Student: How does a small protein grip an exposed strand, whose backbone offers hydrogen bonds, when acidic, basic and oily side chains all surround it? That is the problem on the crossover junction endodeoxyribonuclease RuvC from Prochlorococcus marinus subsp. pastoris.

The target sequence is: MRIIGIDPGLGRVGYGIIEIQNEKKIFLDCGVIETNKNKGEGDRLYEIFNDLNTLIDQWKPDIAAVEKFFFYRSSTTISVVQARGVIMMVFAFKSIKVSEYAPSQVKLTIAGSGKASKKEVIEAVMYNLNLTRAPKPDDSADALAIALTKLNEEGFN

The starting 64-residue minibinder is: MRLILVYFKPLSPSRESFLQETIEAGELDARLRELQRRGVRKVEVYDAARPGEPPTIYRLPPPN

Predicted structure:
């Protein structure tokens, strides 16, 4: 079973890809889609569309895990919701089921506390995936944490 | 002897992956040349038996 984790955003989308084989958690890939801030919103959303489709075609994940967004605070909030809309549409187009997780749920599952620090979450990701150093940027580590949360829900600790 | 390689791989103008892999030490030179061809500019190399020690850093020039 192969899982893609997604940390949504217009400027930067974090992604992490993991697989479970014979009860072993395998790190495959992580990184970011970083859109061109000098482009209009439509072009930036299209960059996300293209790169996400390429990722899905490359790795052929069985399931997606996406972080929920809870706050409406500004026009920045609107752009995150737009990016999330494109991401969810791509998964629907590719017939990939999506599970959604609150940030506190990810922290609780992966680091043992809904109030876990970013450092504690990153250390838990490194432990679970045998990573020698912290993934960068932080968005890619967050995406791996989201993917690991889905894997834990499936009963793989 | 096993080595752990950590690097960033550029994939497109908007996309970059963070990657980790384990290789045999005898494969290092060939692997660094392959990574250079793929646009990787820096590789951190750890001794797999001593991952807490500082890595050796290889800076790769752009391919010709």

Tutor: It has to suit both backbone and side chains. Every structure and binding effect here is computed, not measured. Each mutant changes the binder and is compared with the working design, the best one so far.

Student: Is predicted binding gained or reduced with Val6Phe/Leu19Glu?

Tutor: Greatly reduced, so the starting design stays. Binder Val6, on the first strand, rests against target Arg133, and Leu19, on the second, against target Asp29. The mutant has no reliable placement. Glutamate may repel Asp29, or phenylalanine may crowd Arg133, but their effects cannot be separated.

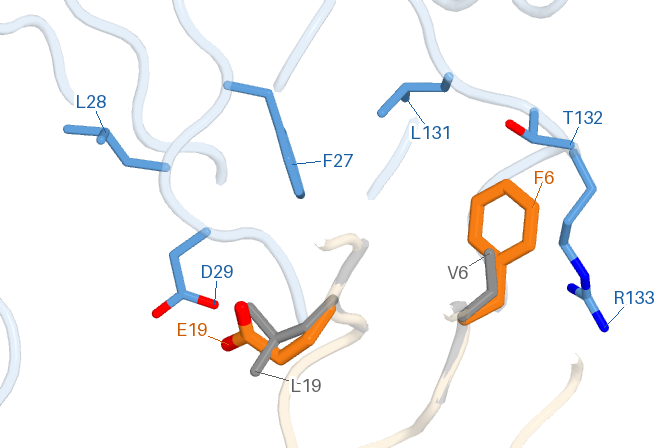
Val6Phe/Leu19Glu is overlaid on the earlier pose near target Asp29 and Arg133, with old side chains gray, new ones orange and target residues blue. Dashes in these pictures mark polar contacts in a single prediction; the discussion ignores those that don't recur across predictions.

Student: Does Ser14Arg make this a better or a worse binder?

Tutor: A worse one, by prediction, and it is dropped. Ser14, in a binder loop, pairs its backbone with target Glu34 and hydrogen-bonds to target Asp51. Arginine looks suited to these acidic neighbours, yet the binding arrangement becomes uncertain. Perhaps it is too long for the space.

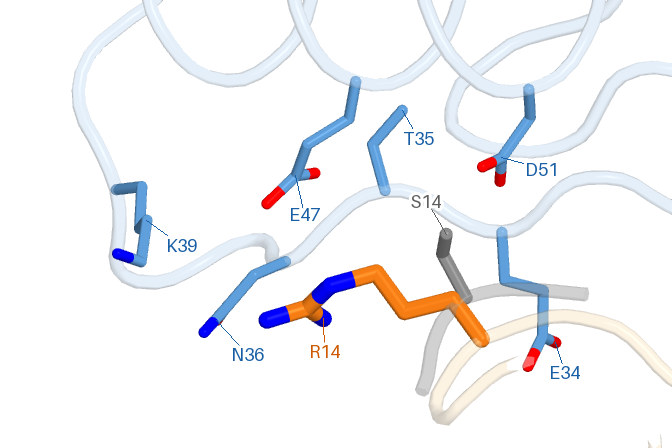
Ser14Arg is shown with target Glu34, Lys39, Glu47 and Asp51.

Student: Describe the predicted binding consequence of Gln20Arg/Glu44Trp.

Tutor: Steep decline, and neither change is kept. Binder Gln20 hydrogen-bonds to the target backbone at Asn130 and Thr132 and lies against Leu131. Glu44, on the binder's third strand, forms a salt bridge with target Arg133. The mutant finds no convincing fit, possibly because it adds a positive charge and removes a negative one near that arginine.

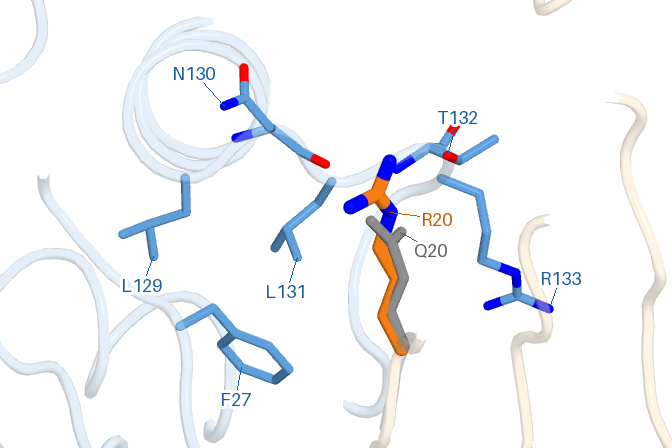
Gln20Arg is overlaid on the earlier pose beside target Asn130, Leu131, Thr132 and Arg133.

Student: Would Ser14Thr likely compromise the hold on the target?

Tutor: Unlikely; the hold is predicted to tighten, and this becomes the working design. Threonine preserves the bonds to target Glu34 and Asp51 and adds packing against Glu47, on a target helix. Its extra methyl group probably fills a little space while the hydroxyl remains available.

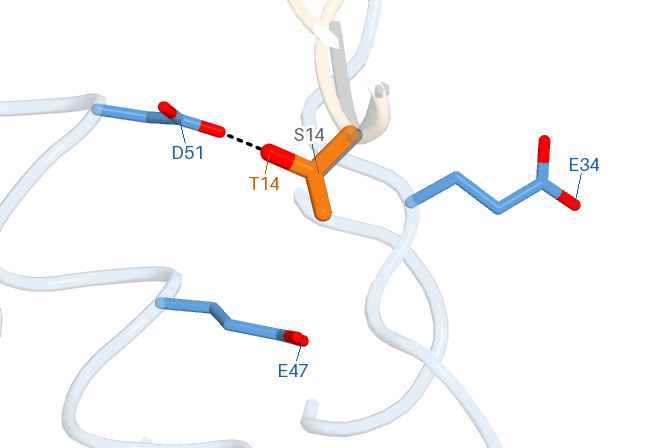
Ser14Thr is shown with target Glu34, Glu47 and Asp51.

Student: In the model, does Arg15Phe tighten or loosen the complex?

Tutor: It loosens it greatly, so arginine stays. From the binder's second strand, Arg15 hydrogen-bonds to target Tyr15 and Gln58, lies along Tyr15 and Leu55, and pairs its charge with Asp29. Phenylalanine offers packing surface but neither the charge nor the hydrogen-bond donors, which may be why no dependable complex emerges.

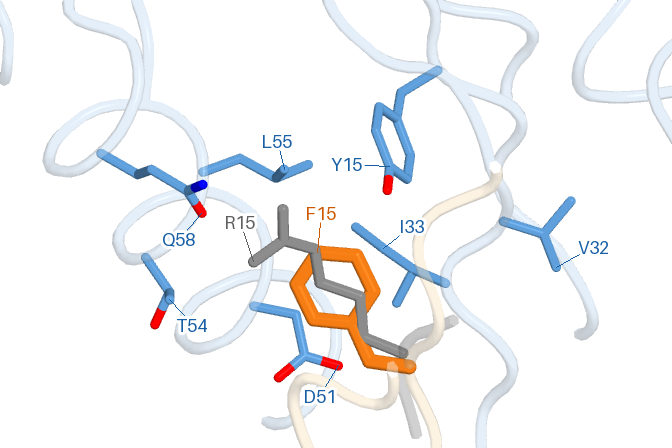
Arg15Phe is shown among target Tyr15, Asp51, Leu55 and Gln58.

Student: Is binding expected to be gained or reduced with Phe18Asp?

Tutor: Sharply reduced, and the change is discarded. Binder Phe18 pairs its backbone with target Cys30 and nestles against Cys30, Arg133, Ala134 and Pro135, spanning the target's strand and loop. With aspartate, the placement is unresolved. A short, charged group is probably costly to bury and leaves the ring's space empty.

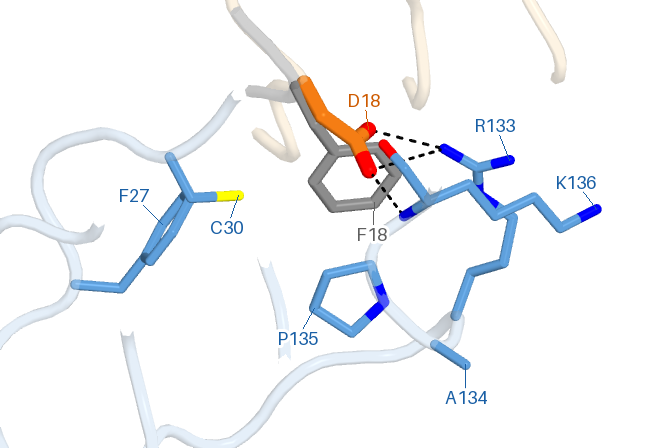
Phe18Asp is shown with target Cys30, Arg133, Ala134 and Pro135.

Student: Would you assess Ser17Tyr as a better or a worse binder?

Tutor: A much worse one in the prediction, so serine stays. Binder Ser17, on the second strand, hydrogen-bonds to target Tyr15 and Asp29. The mutant cannot be positioned with confidence. Tyrosine also has a hydroxyl, but carries it beyond a large ring that probably does not fit.

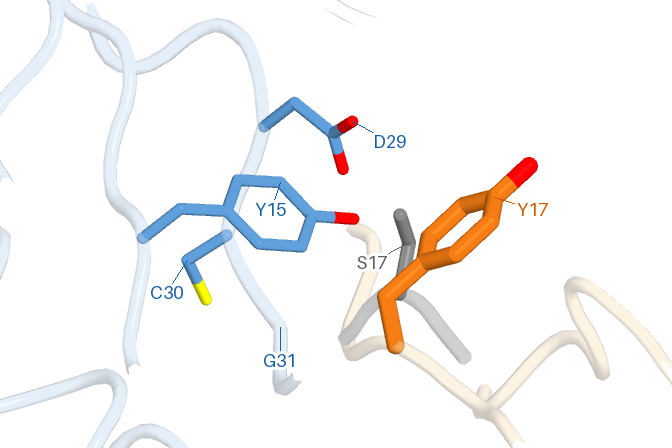
Ser17Tyr is shown with target Tyr15, Asp29, Cys30 and Gly31.

Student: Give the predicted consequence of Phe18Trp.

Tutor: Improvement. It joins Thr14 in the working design. Tryptophan keeps the backbone bond and packing partners of phenylalanine and also reaches target Phe27, Leu131 and Lys136, so the larger ring seems to fill this hollow better. Elsewhere, binder Ser12 gains a hydrogen bond to target Asp51, and binder Tyr46 one to target Arg133. Binder Arg15 meets target Ile33 but loses its salt bridge to Asp29, and binder Val6 leaves Arg133.

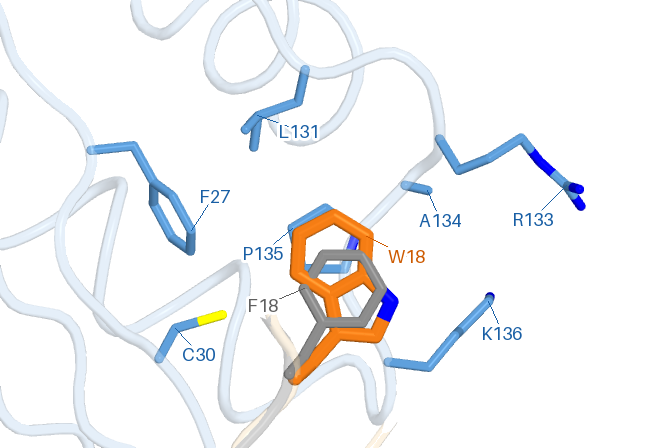
Phe18Trp is shown with target Phe27, Cys30, Leu131, Pro135 and Lys136.

Student: Would Glu16Gln likely compromise the hold?

Tutor: Unlikely; the predicted hold stays about the same, and Glu16 remains. Either residue uses its backbone to hydrogen-bond with target Tyr15 and Val32. That may explain why removing the side chain's charge matters little at this point on the second strand.

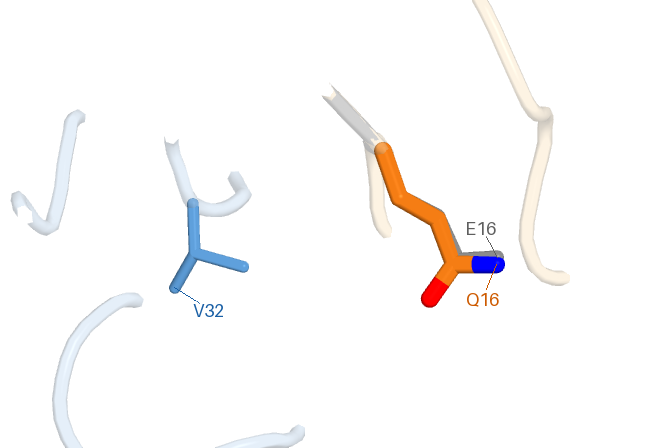
Glu16Gln is shown beside target Val32.

Student: Does Phe8Leu/Gln20Ile tighten or loosen the modelled complex?

Tutor: It loosens it severely, and both changes are dropped. Binder Phe8, on the first strand, leans on target Lys136, while Gln20 bonds to the target loop's backbone. No trustworthy arrangement is found for the mutant. An isoleucine side chain cannot make those hydrogen bonds, a plausible cause, although this pair does not isolate it.

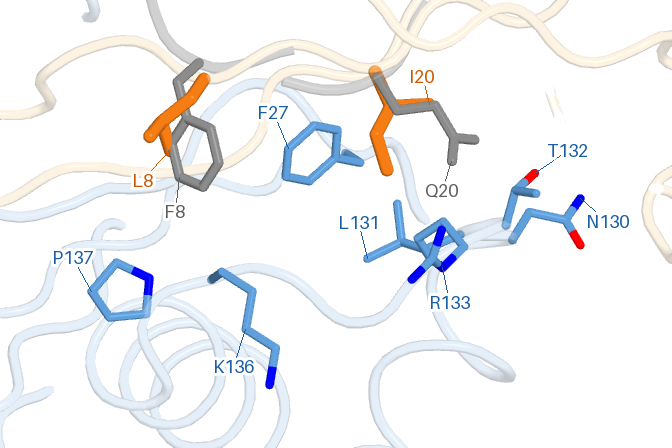
Phe8Leu/Gln20Ile is overlaid on the earlier pose near target Asn130, Thr132 and Lys136.

Student: Is predicted binding gained or reduced with Lys9Leu/Leu11Val?

Tutor: Gained, and both changes enter the working design. Binder position 9 has no lasting target contact before or after, and position 11 gives up a faint touch on target Tyr15. Binder Ser12 also loses its bond to target Asp51. The contacts do not explain the gain. The pair might steady the first strand, where both sit, but neither can be credited alone.

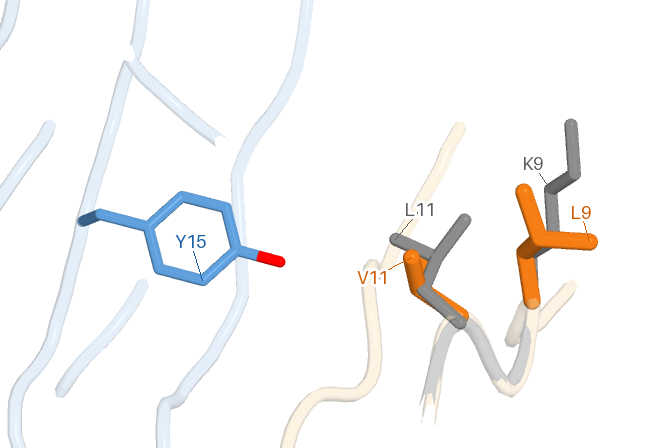
Lys9Leu/Leu11Val is shown with target Tyr15.

Student: On this working design, does Ser17Tyr give a better or a worse binder?

Tutor: Again a much worse one by prediction, and it is rejected. Serine still bonds to target Tyr15 and Asp29, and tyrosine again leaves the complex ill-defined. The changes elsewhere have apparently made no room for a ring here.

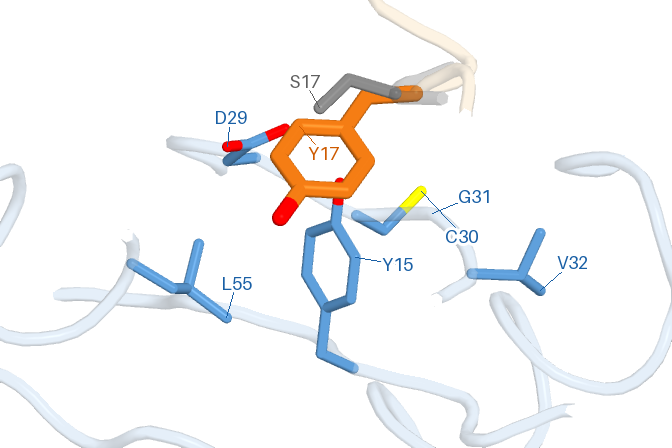
Ser17Tyr is overlaid on the earlier pose near target Tyr15, Asp29, Val32 and Leu55.

Student: What is the expected consequence of Leu19Tyr?

Tutor: Decline. Leucine stays. Tyrosine keeps the packing against target Asp29 and adds a hydrogen bond to it, while binder Gln20 gains packing against target Thr132. These contacts do not account for the loss. One possibility is that the new bond fails to repay the cost of displacing water from the aspartate.

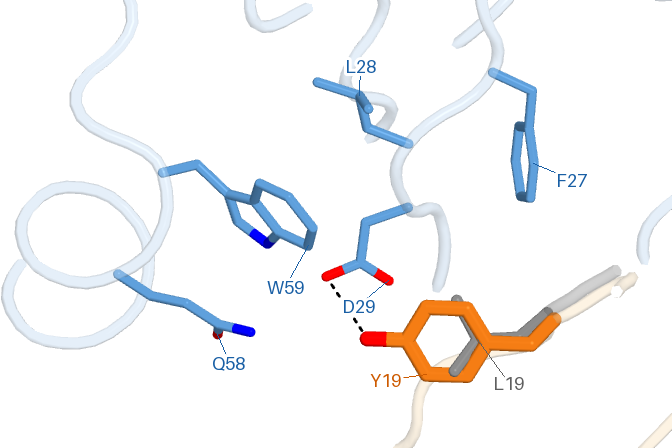
Leu19Tyr is shown with target Phe27, Asp29, Gln58 and Trp59.

Student: Is Ile4Val likely to compromise the hold?

Tutor: No; the modelled hold is much the same, and Ile4 is retained. Both residues only graze target Thr132 from the binder's first strand, so trimming one carbon probably costs little. Binder Ser12 regains its bond to target Asp51 without evident benefit.

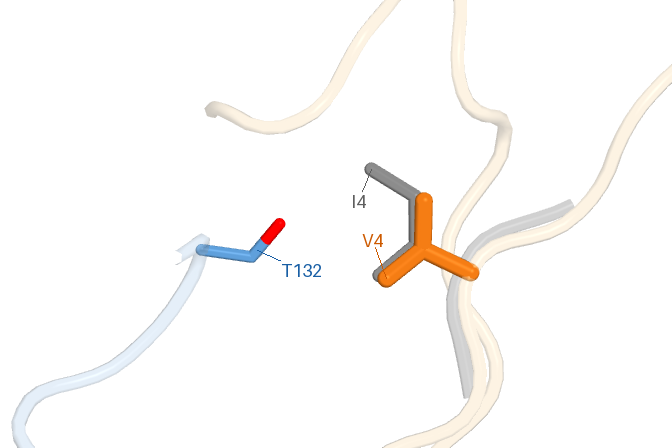
Ile4Val is shown beside target Thr132.

Student: In the model, does Phe8Glu tighten or loosen the complex?

Tutor: Neither; it is essentially unchanged, and Phe8 stays. The ring's packing against target Lys136 dwindles to a glancing contact, and no salt bridge appears despite the opposite charges. The ring seems dispensable, which points suspicion toward Gln20Ile in the earlier pair.

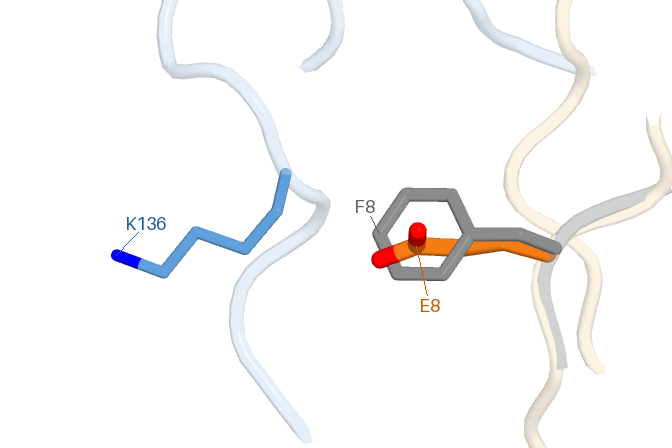
Phe8Glu is shown beside target Lys136.

Student: Is computed binding gained or reduced with Thr14Asn?

Tutor: Neither; it is about level, so Thr14 remains. Asparagine keeps the backbone pairing with target Glu34 and the packing against Glu47. It trades the bond to Asp51 for another to the Glu34 backbone, while binder Ser12 picks up Asp51. Both threonine and asparagine reach Glu47, unlike serine, suggesting that modest polar bulk suits this loop.

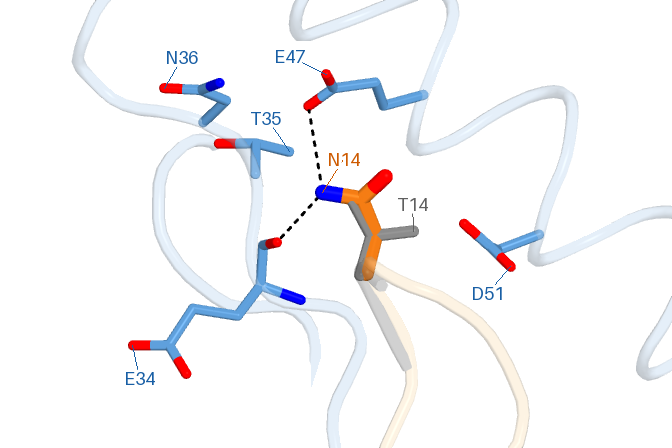
Thr14Asn is shown with target Glu34, Asn36, Glu47 and Asp51.

Student: Does Phe8His make a better or a worse binder?

Tutor: Neither; it is predicted to be comparable and is not adopted. Histidine replaces packing against target Lys136 with a hydrogen bond to its backbone. Binder Trp18 loses touch with that lysine, and binder Ser12 bonds to target Asp51. Position 8 seems to accept quite varied chemistry.

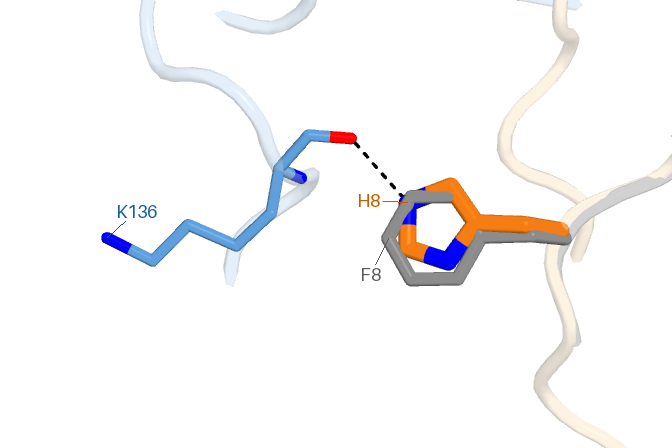
Phe8His is shown beside target Lys136.

Student: Sum up the predicted effect of Ile4Thr.

Tutor: Negligible. The working design stands. Threonine brushes target Thr132 as lightly as isoleucine does, and binder Gln20 gains contact with target Phe27. Like valine, threonine branches near the backbone and suits a strand, which may be enough at this fringe position.

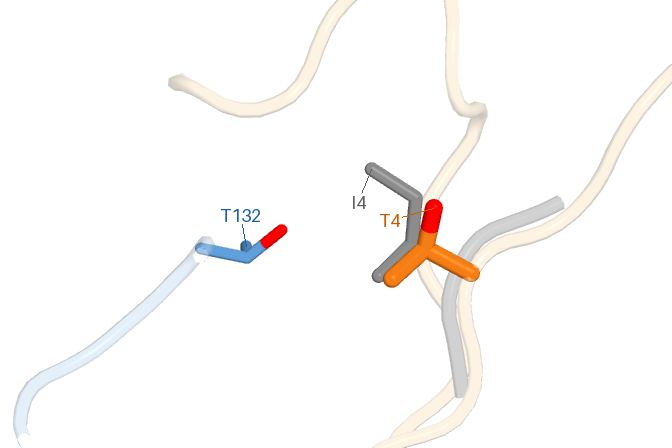
Ile4Thr is shown beside target Thr132.

Student: Would Tyr46Ser likely compromise the hold?

Tutor: Unlikely; the hold is expected to stay similar, and Tyr46 is kept. From the binder's third strand, tyrosine lies against target Thr132 and Arg133 and hydrogen-bonds to the latter. Serine scarcely reaches Arg133, but binder Val6 and Pro55 now meet it, perhaps compensating.

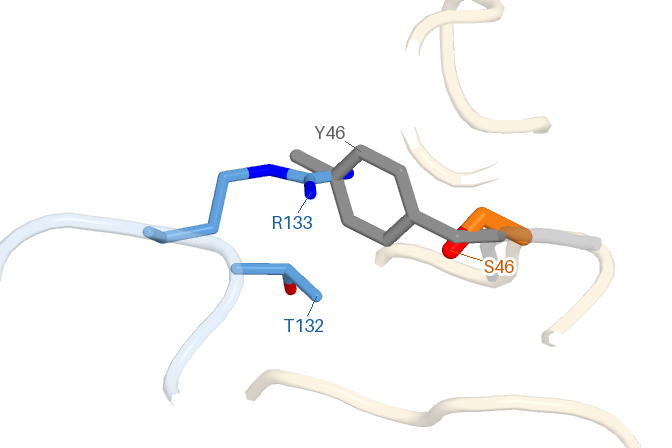
Tyr46Ser is shown with target Thr132 and Arg133.

Student: Which design is best overall?

Tutor: The one carrying Lys9Leu/Leu11Val/Ser14Thr/Phe18Trp. It is predicted to bind far better than the start, with a confidently modelled interface.

Its sequence is: MRLILVYFLPVSPTRESWLQETIEAGELDARLRELQRRGVRKVEVYDAARPGEPPTIYRLPPPN

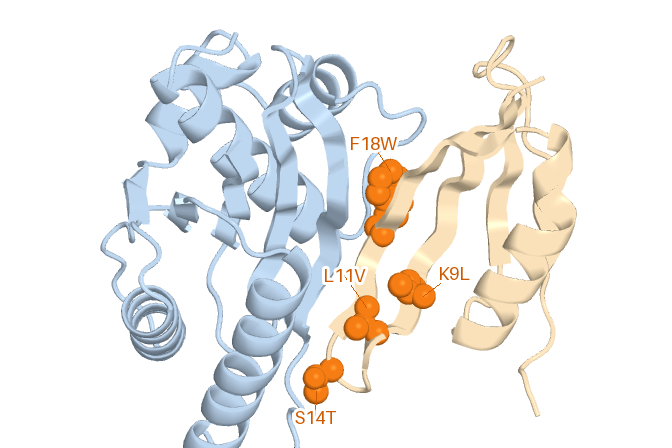
The final complex shows the target in pale blue and the binder in pale orange, with the Lys9Leu/Leu11Val/Ser14Thr/Phe18Trp side chains as orange spheres.

Student: What does this target want from a binder?

Tutor: The predictions favor a binder whose backbone at positions 14, 16 and 18 pairs with target Glu34, Val32 and Cys30. Along that stretch they favor a compact polar residue at 14, threonine or asparagine; arginine at 15, which both packs and hydrogen-bonds; a small serine at 17; and a large aromatic at 18, with tryptophan ahead of phenylalanine. Leucine is preferred to tyrosine at 19. Binder Gln20 appears worth keeping for its bonds to the target loop, though it is only ever changed in pairs, and binder Leu9 and Val11 are favored together for reasons the contacts leave open.

Binder positions 4, 8, 16 and 46 tolerate the single changes tried. The predictions argue against arginine at 14, phenylalanine at 15, a bulky ring at 17 and a short acid at 18.